# Designing an antibody against an archaeal SCP2 domain

How can one binding surface satisfy both greasy and charged neighbours? The target, an SCP2 domain-containing protein from a Thermoplasmata archaeon, offers a largely helical site where hydrophobic side chains lie among acidic and basic ones. Covering the first kind risks burying the second without partners.

Target sequence: MTVEEELALLVDRFNRRAETNPAVSDELSDLERTIRLRLTDEGTYAVDLRGGRLGGLRTSATGPADITITTDVATFHGLVRKDLGPMKAIFSQKLKIEGSLDDKLLFRRLL

Starting antibody Fv: VH: QVQLQQSGAELAKPGASVNLSCKASGYTLKHLRIHWVKQRPGQGLEWIGYIYVGAGTTSYNQQFKDKATLTADKSSSTAYMQLSRLTYEDSSVYYCARPFDESRPWLTQLAVWGTGTTVTVSS VL: DVLMTQIPLSLPVSLGDQASISCRSSQNLPDNDFLVVVEWYLQKPGQSPKLLIYKVSNRHSGVPDRFSGSGSGTDFTLKISRVEAEDLGVYYCFQYFLDRYTFGSGTKLEIK

In silico complex, binder last:
């Protein structure tokens, strides 16, 4: 499975959770944010948070982003397969989150 | 002008339950989290939990998970807290509070507080 | 489980004094401000608490500039440069970490 396909799976998981738990999507419904995923050994991707949903998945993302997540392909694969929890990845410094403090706190809410 | 209106004092016997309310009034809030805080006489503040009024989603301090039950009525912008199996240690003032920025309720920043509801547990 | 320890528990002052109140988190965190958010509240006698400081060092609207917050890691400080009578009461730090919300034990600011 390609990185693009795996990222699409994560987007779909979030959107299904938002469908089945409207508190998640309702609190976020008025926000618009761009989230960049930087894989140090592969490439850069972006998605948009809009209307309490993730969408607009794109490769070679060159525009501005509000939140940048930096990791490697191995860690990303572990997150997709659920072999590695996102909080464990953050605490072990395998996943770095950059942005304003407010946007980093928003990202914690998304997890 | 944003206000939180809390229900009146409660007198109850040990083993009973009481229901407290906290109404947000003044205008319609899109994203309303109501936090509940306990303060025993002469003691400090203890965070109980919050409820997101829109969808009824709750988060609890583990120490209160078997004591407090948070519910809400979206149409009236009112949060409720039921305290069950009351003991003398539950005699306290209970505050409700809400975040300053209703568009980002996850940031906490509890700038708006009710005046508190006194619960007295007495035989 | 995160505990917030406040020092001192009681702080007697004269009006015009500088006051300093410390709050220490029991969680030993790496260099990551993302995980800890500290706020400060004042409760005057007979009143509900009021927000003074959020996000460690930001004053809430209407809070005098004699109040300042600082800190990082596990150690956080509220400073009052010149204590006035309306500043008397009990100060609480408050923190949010991994879905846990915790008030400190409180520091009573009172006249000598």
């Amino acid at each position: 499975m390609t990185v693009e396909e795996e990222l699409a799976l994560l987007v779909d998981r979030f959107n299904r959770r938002a469908e089945t738990n409207p508190a998640v999507s309702d609190e976020l419904s008025d926000l618009e944010r761009t989230i960049r995923l930087r894989l140090t050994d592969e490439g850069t991707y972006a998605v948009d948070l809009r209307g309490g949903r993730l969408g607009g998945l794109r490769t070679s993302a060159t525009g501005p982003a509000d939140i940048t997540i930096t990791t490697d392909v191995a860690t990303f694969h572990g997150l997709v397969r659920k072999d590695l929890g996102p909080m464990k990845a953050i605490f072990s410094q395998k996943l770095k989150i950059e942005g304003s403090l407010d946007d980093k706190l928003l990202f914690r809410r998304l997890l | 002008q944003v206000q939180l209106q809390q229900s009146g004092a409660e007198l109850a016997k040990p083993g009973a339950s009481v229901n407290l309310s906290c109404k947000a009034s003044g205008y319609t809030l899109k994203h309303l989290r109501i936090h509940w805080v306990k303060q025993r006489p002469g003691q400090g503040l203890e965070w109980i939990g919050y409820i997101y009024v829109g969808a009824g989603t709750t988060s609890y301090n583990q120490q209160f998970k078997d004591k407090a039950t948070l519910t809400a009525d979206k149409s009236s912008s009112t949060a409720y807290m039921q305290l069950s199996r009351l003991t003398y240690e539950d005699s306290s003032v209970y505050y409700c509070a809400r975040p300053f920025d209703e568009s980002r309720p996850w940031l906490t920043q509890l700038a708006v507080w009710g005046t508190g509801t006194t619960v007295t547990v007495s035989s | 489980d995160v505990l917030m320890t406040q020092i001192p528990l009681s702080l007697p002052v004269s009006l015009g004094d500088q006051a300093s109140i410390s709050c220490r988190s029991s969680q030993n965190l790496p260099d990551n401000d993302f995980l800890v958010v500290v706020e400060w509240y004042l409760q005057k006698p007979g009143q509900s608490p009021k927000l003074l400081i959020y996000k460690v060092s930001n004053r809430h609207s209407g809070v005098p500039d004699r109040f300042s917050g600082s800190g990082s890691g596990t150690d956080f400080t509220l400073k009052i440069s010149r204590v006035e009578a309306e500043d008397l009461g009990v100060y609480y730090c408050f923190q949010y970490f991994l879905d846990r919300y915790t008030f400190g034990s409180g520091t009573k600011l009172e006249i000598k």

All structures and outcomes here are a computer model's predictions, and none is a laboratory measurement. H: and L: mark the antibody's heavy and light chains, each numbered sequentially; unprefixed residues belong to the target. Each trial is compared with the working design, the best so far, beginning with a starting antibody that has no reliable modelled pose.

## Trial 1: What does L:L29H + L:V37I do?

Prediction: These CDR-L1 substitutions are expected to enhance affinity, and both are kept. A defined pose emerges, with L:H29 hydrogen bonding to Q93 and L:I37 resting against the helical residues L101 and L105. A polar partner and extra hydrophobic bulk could each help.

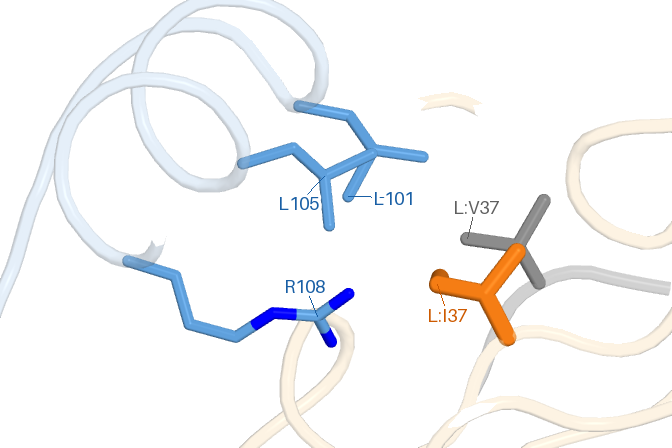
L:V37I near L101, L105 and R108, with the old side chain gray, the new one orange and target residues blue. The close-ups each come from a single predicted structure, whose polar contacts are dashed; the text follows the consensus of the predictions, so the two can differ.

## Trial 2: How does H:L107V + L:N32Y fare?

Prediction: Binding is predicted to weaken sharply, so the pair is dropped. H:L107 in CDR-H3 lay against L105, while L:N32 in CDR-L1 grazed I90 and F91. The variant has no dependable pose. Valine may fall short, or tyrosine may crowd the surface.

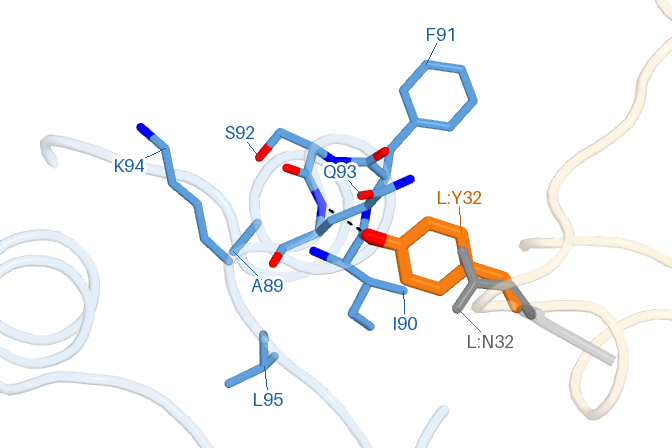
L:N32Y beside the target stretch from A89 to L95.

## Trial 3: What follows from H:R33Y + L:Y96N?

Prediction: A large gain in affinity is expected, and both join the working design. H:R33 in CDR-H1 formed a salt bridge with E27 but sat near the like-charged R109. Neutral tyrosine hydrogen bonds to both, plausibly relieving repulsion. In CDR-L3, L:N96 replaces packing on R108 with hydrogen bonds, one involving backbone.

Elsewhere, L:H29 trades Q93 for F91, L:L35 gains M87 and F91, L:I37 leaves L101, and H:Y52 leaves E27. Neither substitution can be credited alone.

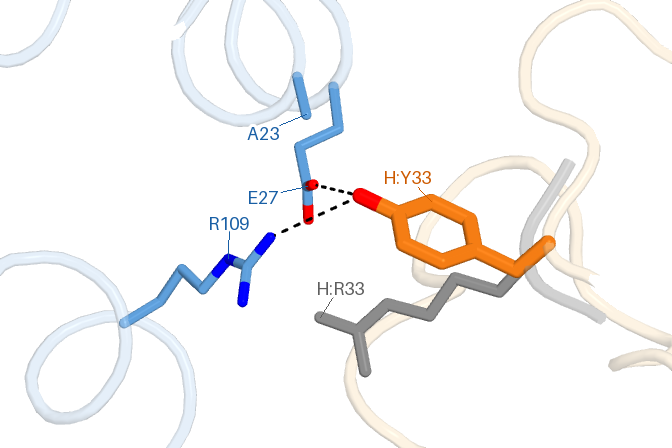
H:R33Y with A23, E27 and R109.

## Trial 4: What happens with H:Y33M + L:L98G?

Prediction: The pair is predicted to weaken binding and is set aside. Methionine cannot reproduce tyrosine's hydrogen bonds to E27 and R109. In CDR-L3, glycine gives up leucine's packing on M87 and only brushes R108. H:Y52 switches its hydrogen bond from D26 to E27, and L:D99 loses a salt bridge to R109.

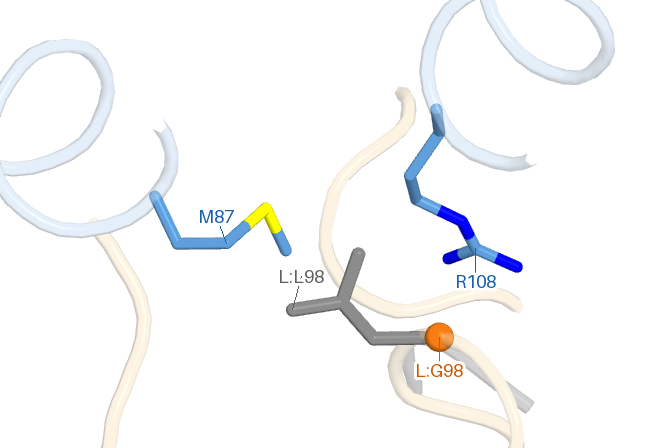
L:L98G with M87 and R108.

## Trial 5: What is the effect of L:I37V + L:K55Y?

Prediction: Affinity is expected to fall steeply, and the working design stands. L:V37 still meets L105. In CDR-L2, tyrosine preserves lysine's packing on L101 and L105, but merely touches D102 where lysine formed a salt bridge. That lost charge pairing is the likelier cause.

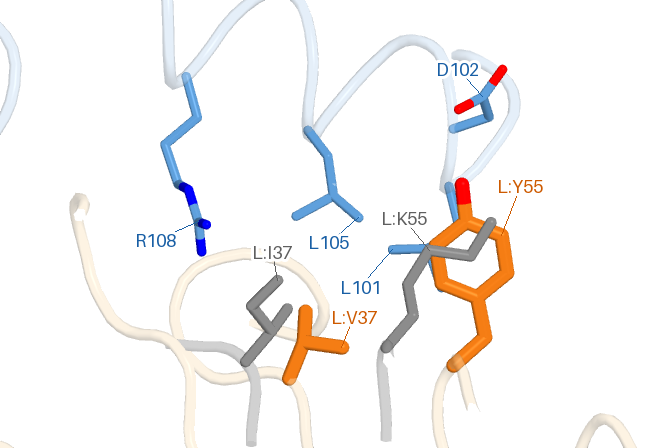
L:K55Y and L:I37V with L101, D102, L105 and R108.

## Trial 6: Where does H:H31L + H:T108L lead?

Prediction: This combination is predicted to strengthen binding and is carried forward. H:L31 in CDR-H1 still packs against D26 and E27, though histidine's hydrogen bond to the D26 backbone disappears. Position H:108 in CDR-H3 makes no lasting contact either way. CDR-H2 adds packing, with H:Y52 on D26, H:A55 on P22 and H:T57 on A23, suggesting a closer fit along this helix.

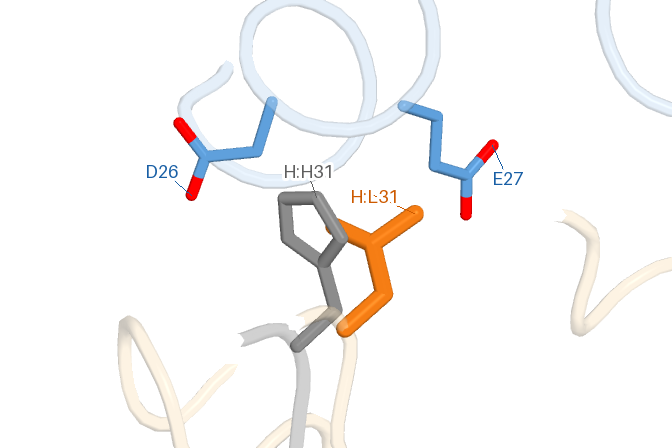
H:H31L with D26 and E27.

## Trial 7: What does H:L31F + H:Y52S change?

Prediction: Much weaker binding is predicted, so neither is retained. Phenylalanine keeps leucine's contacts with D26 and E27. Serine loses tyrosine's packing on A23 and D26 and its hydrogen bond to D26, while H:A55 and H:T57 also disengage. The large ring probably helps seat CDR-H2.

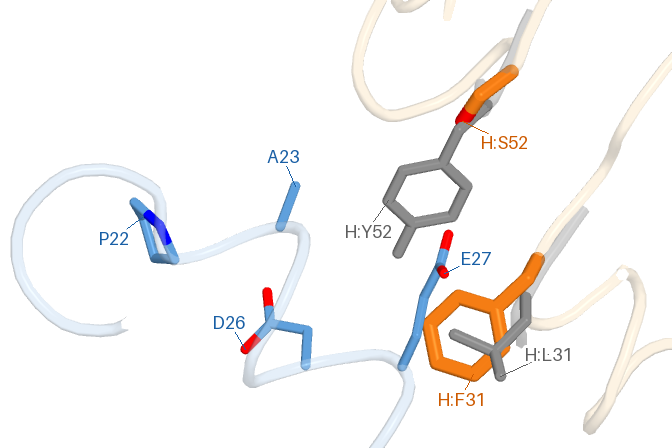
H:L31F and H:Y52S with P22, A23, D26 and E27.

## Trial 8: How does L:I37Y + L:L98T compare?

Prediction: The pair is expected to reduce affinity greatly and is discarded. L:Y37 contacts L105 as isoleucine did, while L:T98 keeps M87 but loses R108. Threonine's shorter reach or tyrosine's bulk may matter, but these contacts hardly explain so large a drop.

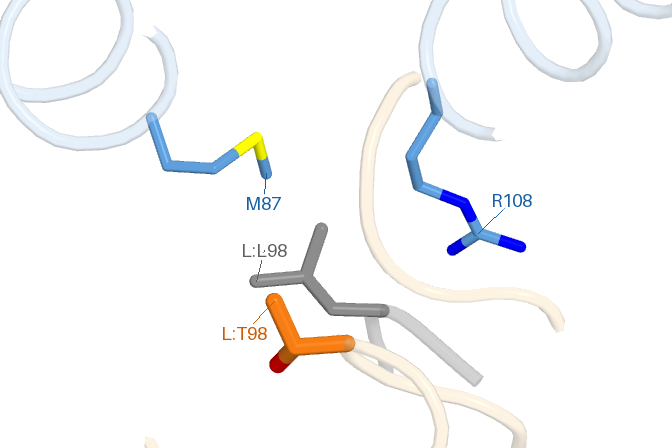
L:L98T with M87 and R108.

## Trial 9: What comes of H:Y50F + L:L98D?

Prediction: Predicted binding weakens substantially, leaving the working design unchanged. Removing the hydroxyl at H:50 in CDR-H2 ends a glancing contact with R109. L:D98 loses both M87 and R108, forming no salt bridge with the arginine. This position seems to favor nonpolar packing over opposite charge.

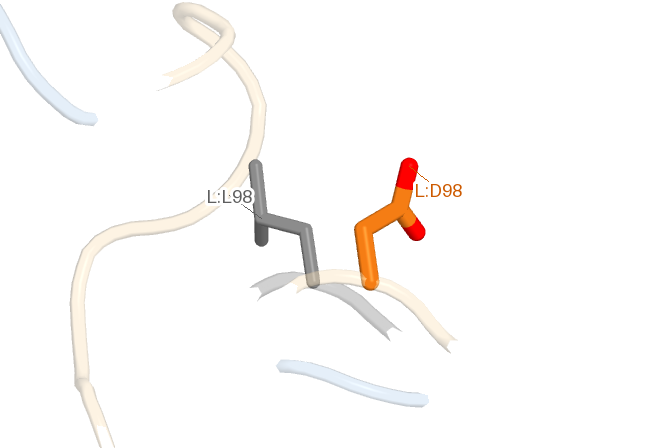
L:L98D, with the old binder laid onto the new pose and no target residue close enough to draw.

## Trial 10: What does H:L31P + H:Y33L + H:Y52K do?

Prediction: A major loss of affinity is expected, and none is kept. H:P31 loses D26 and E27, and H:L33 loses the hydrogen bond to E27. H:K52 abandons A23 and D26 for a salt bridge with E27, but approaches the positive R109, recalling the earlier arginine's conflict. The contact between H:A55 and P22 also goes, as does the salt bridge between H:R104 and D102.

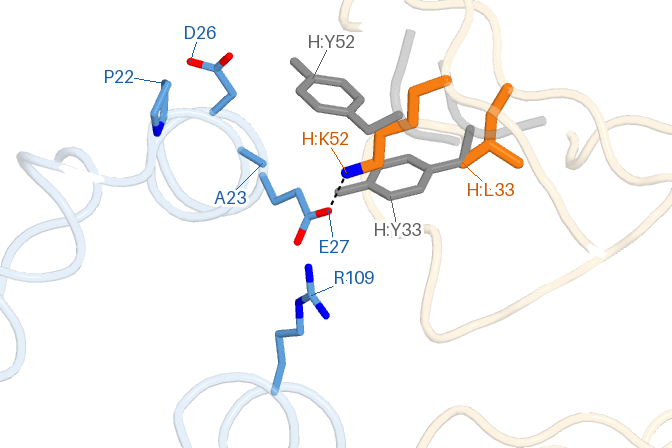
H:Y52K and H:Y33L with P22, A23, D26, E27 and R109.

## Trial 11: How does H:W106F + L:D33L fare?

Prediction: These substitutions are predicted to weaken binding severely and are dropped. H:W106 in CDR-H3 spanned the target's E27, L31, L105, L106 and R109, while L:D33 in CDR-L1 formed a salt bridge with K104. No reliable pose remains. The smaller ring, the missing charge or both could be responsible.

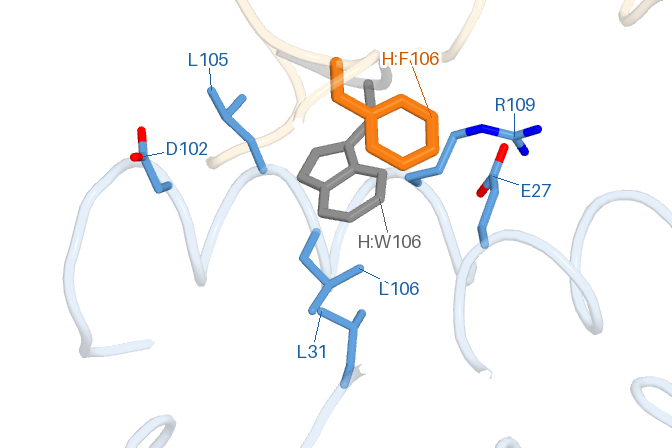
H:W106F, laid onto the earlier design's pose, with target residues E27, L31, D102, L105, L106 and R109.

## Trial 12: What follows from H:Y33F + H:L107I + L:H29Y?

Prediction: Expected affinity stays about level, so the working design remains. H:F33 packs on E27 instead of hydrogen bonding, H:I107 keeps D102 but loses L105, and L:Y29 meets F91 as histidine did. H:P105 gains E27, L:F97 moves from F91 to M87, and L:F34 leaves I90. The ring at H:33 may matter more than its hydroxyl, though other changes could compensate.

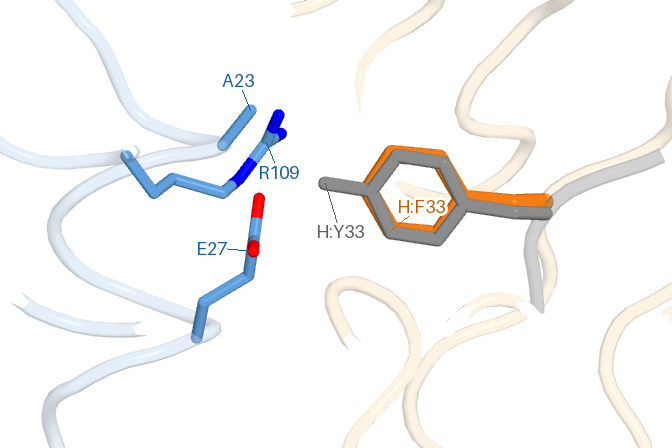
H:Y33F with A23, E27 and R109.

## Trial 13: What happens with L:H29Y + L:I37V + L:V56T?

Prediction: Together they are expected to enhance affinity, and all three are adopted. L:Y29 loses histidine's contact with F91, and L:V37 only skims L105 and R108 where isoleucine packed on L105. Position L:56 in CDR-L2 has no steady contact before or after. The contacts do not explain the gain, but valine's presence here adds to the suspicion on L:K55Y in trial 5.

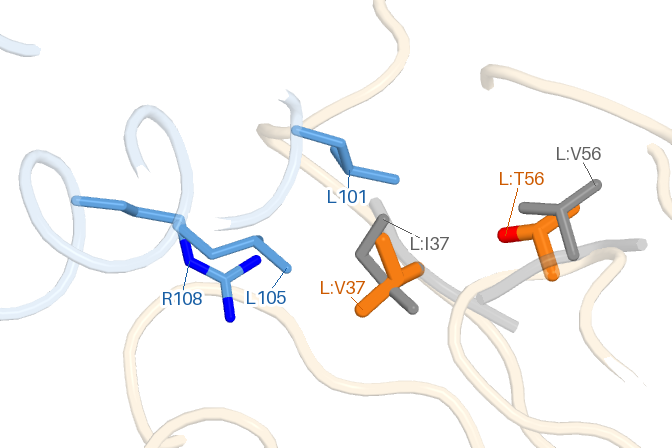
L:I37V and L:V56T with L101, L105 and R108.

## Trial 14: What is the effect of H:Y33D + L:L35Y?

Prediction: Binding is predicted to weaken markedly, and the pair is rejected. H:Y33 hydrogen bonded to E27, while L:L35 in CDR-L1 packed on I90 and F91 and made a backbone hydrogen bond to R108. The pose becomes uncertain. Aspartate may repel E27, and tyrosine may overfill leucine's space.

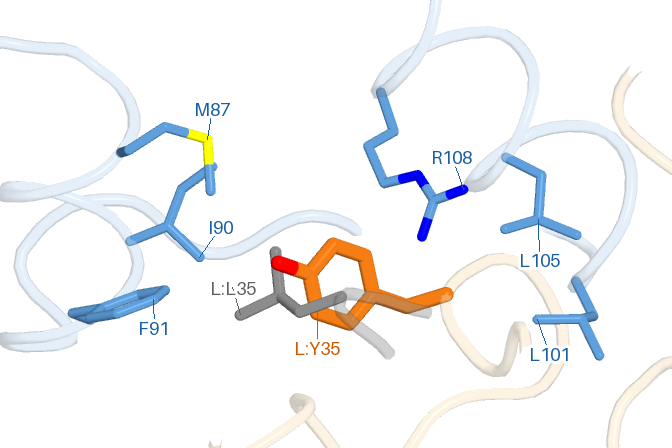
L:L35Y, laid onto the earlier design's pose, with M87, I90, F91, L101, L105 and R108.

## Trial 15: Where does H:Y33L + H:T57L + H:S103Y lead?

Prediction: The set is expected to reduce affinity drastically and is not kept. H:Y33 bonded to E27, H:T57 rested on A23, and H:S103 in CDR-H3 had no stable contact. No convincing pose survives. Losing the ring or adding bulk at the other positions could explain it.

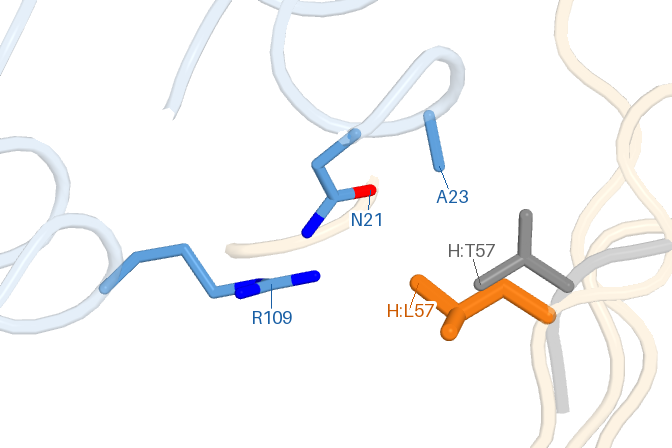
H:T57L with N21, A23 and R109.

## What does this target want from a binder?

The best design comes from trial 13 and is predicted to bind far more strongly than the start, through a confidently modelled interface. It carries H:H31L + H:R33Y + H:T108L + L:L29Y + L:V56T + L:Y96N, with L:37 back to valine.

Final sequences: VH: QVQLQQSGAELAKPGASVNLSCKASGYTLKLLYIHWVKQRPGQGLEWIGYIYVGAGTTSYNQQFKDKATLTADKSSSTAYMQLSRLTYEDSSVYYCARPFDESRPWLLQLAVWGTGTTVTVSS VL: DVLMTQIPLSLPVSLGDQASISCRSSQNYPDNDFLVVVEWYLQKPGQSPKLLIYKTSNRHSGVPDRFSGSGSGTDFTLKISRVEAEDLGVYYCFQNFLDRYTFGSGTKLEIK

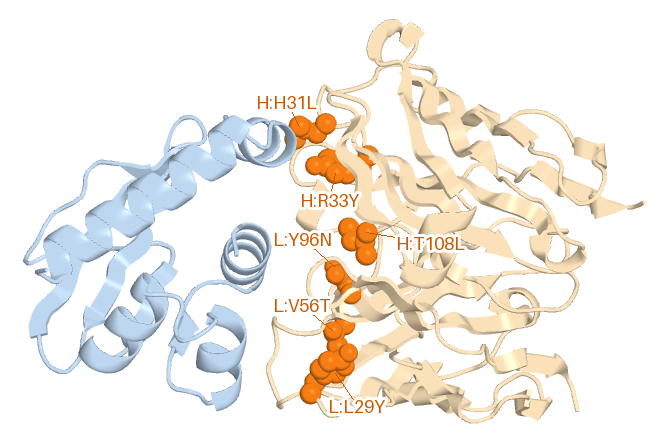
The whole final complex, with the target pale blue, the binder pale orange and side chains that differ from the start as orange spheres.

The predictions favor aromatic side chains around D26 and E27: a neutral ring at H:33, tyrosine at H:52 and the broad H:W106 reaching across to L105 and L106. Leucines supply packing at H:31 on D26 and E27, H:107 on L105, L:35 on I90 and F91, and L:98 on M87 and R108. R108 also takes hydrogen bonds from L:N96 and backbone-mediated ones from L:F34 and L:L35.

Favored charge pairs are L:K55 and H:R104 with D102, L:D33 with K104, and H:K30 with D30. Because substitutions came in groups, individual preferences remain inferences. The predictions argue against positive charge between E27 and R109, nonaromatic residues at H:33, small or acidic residues at L:98, and giving up the salt bridges to D102 and K104.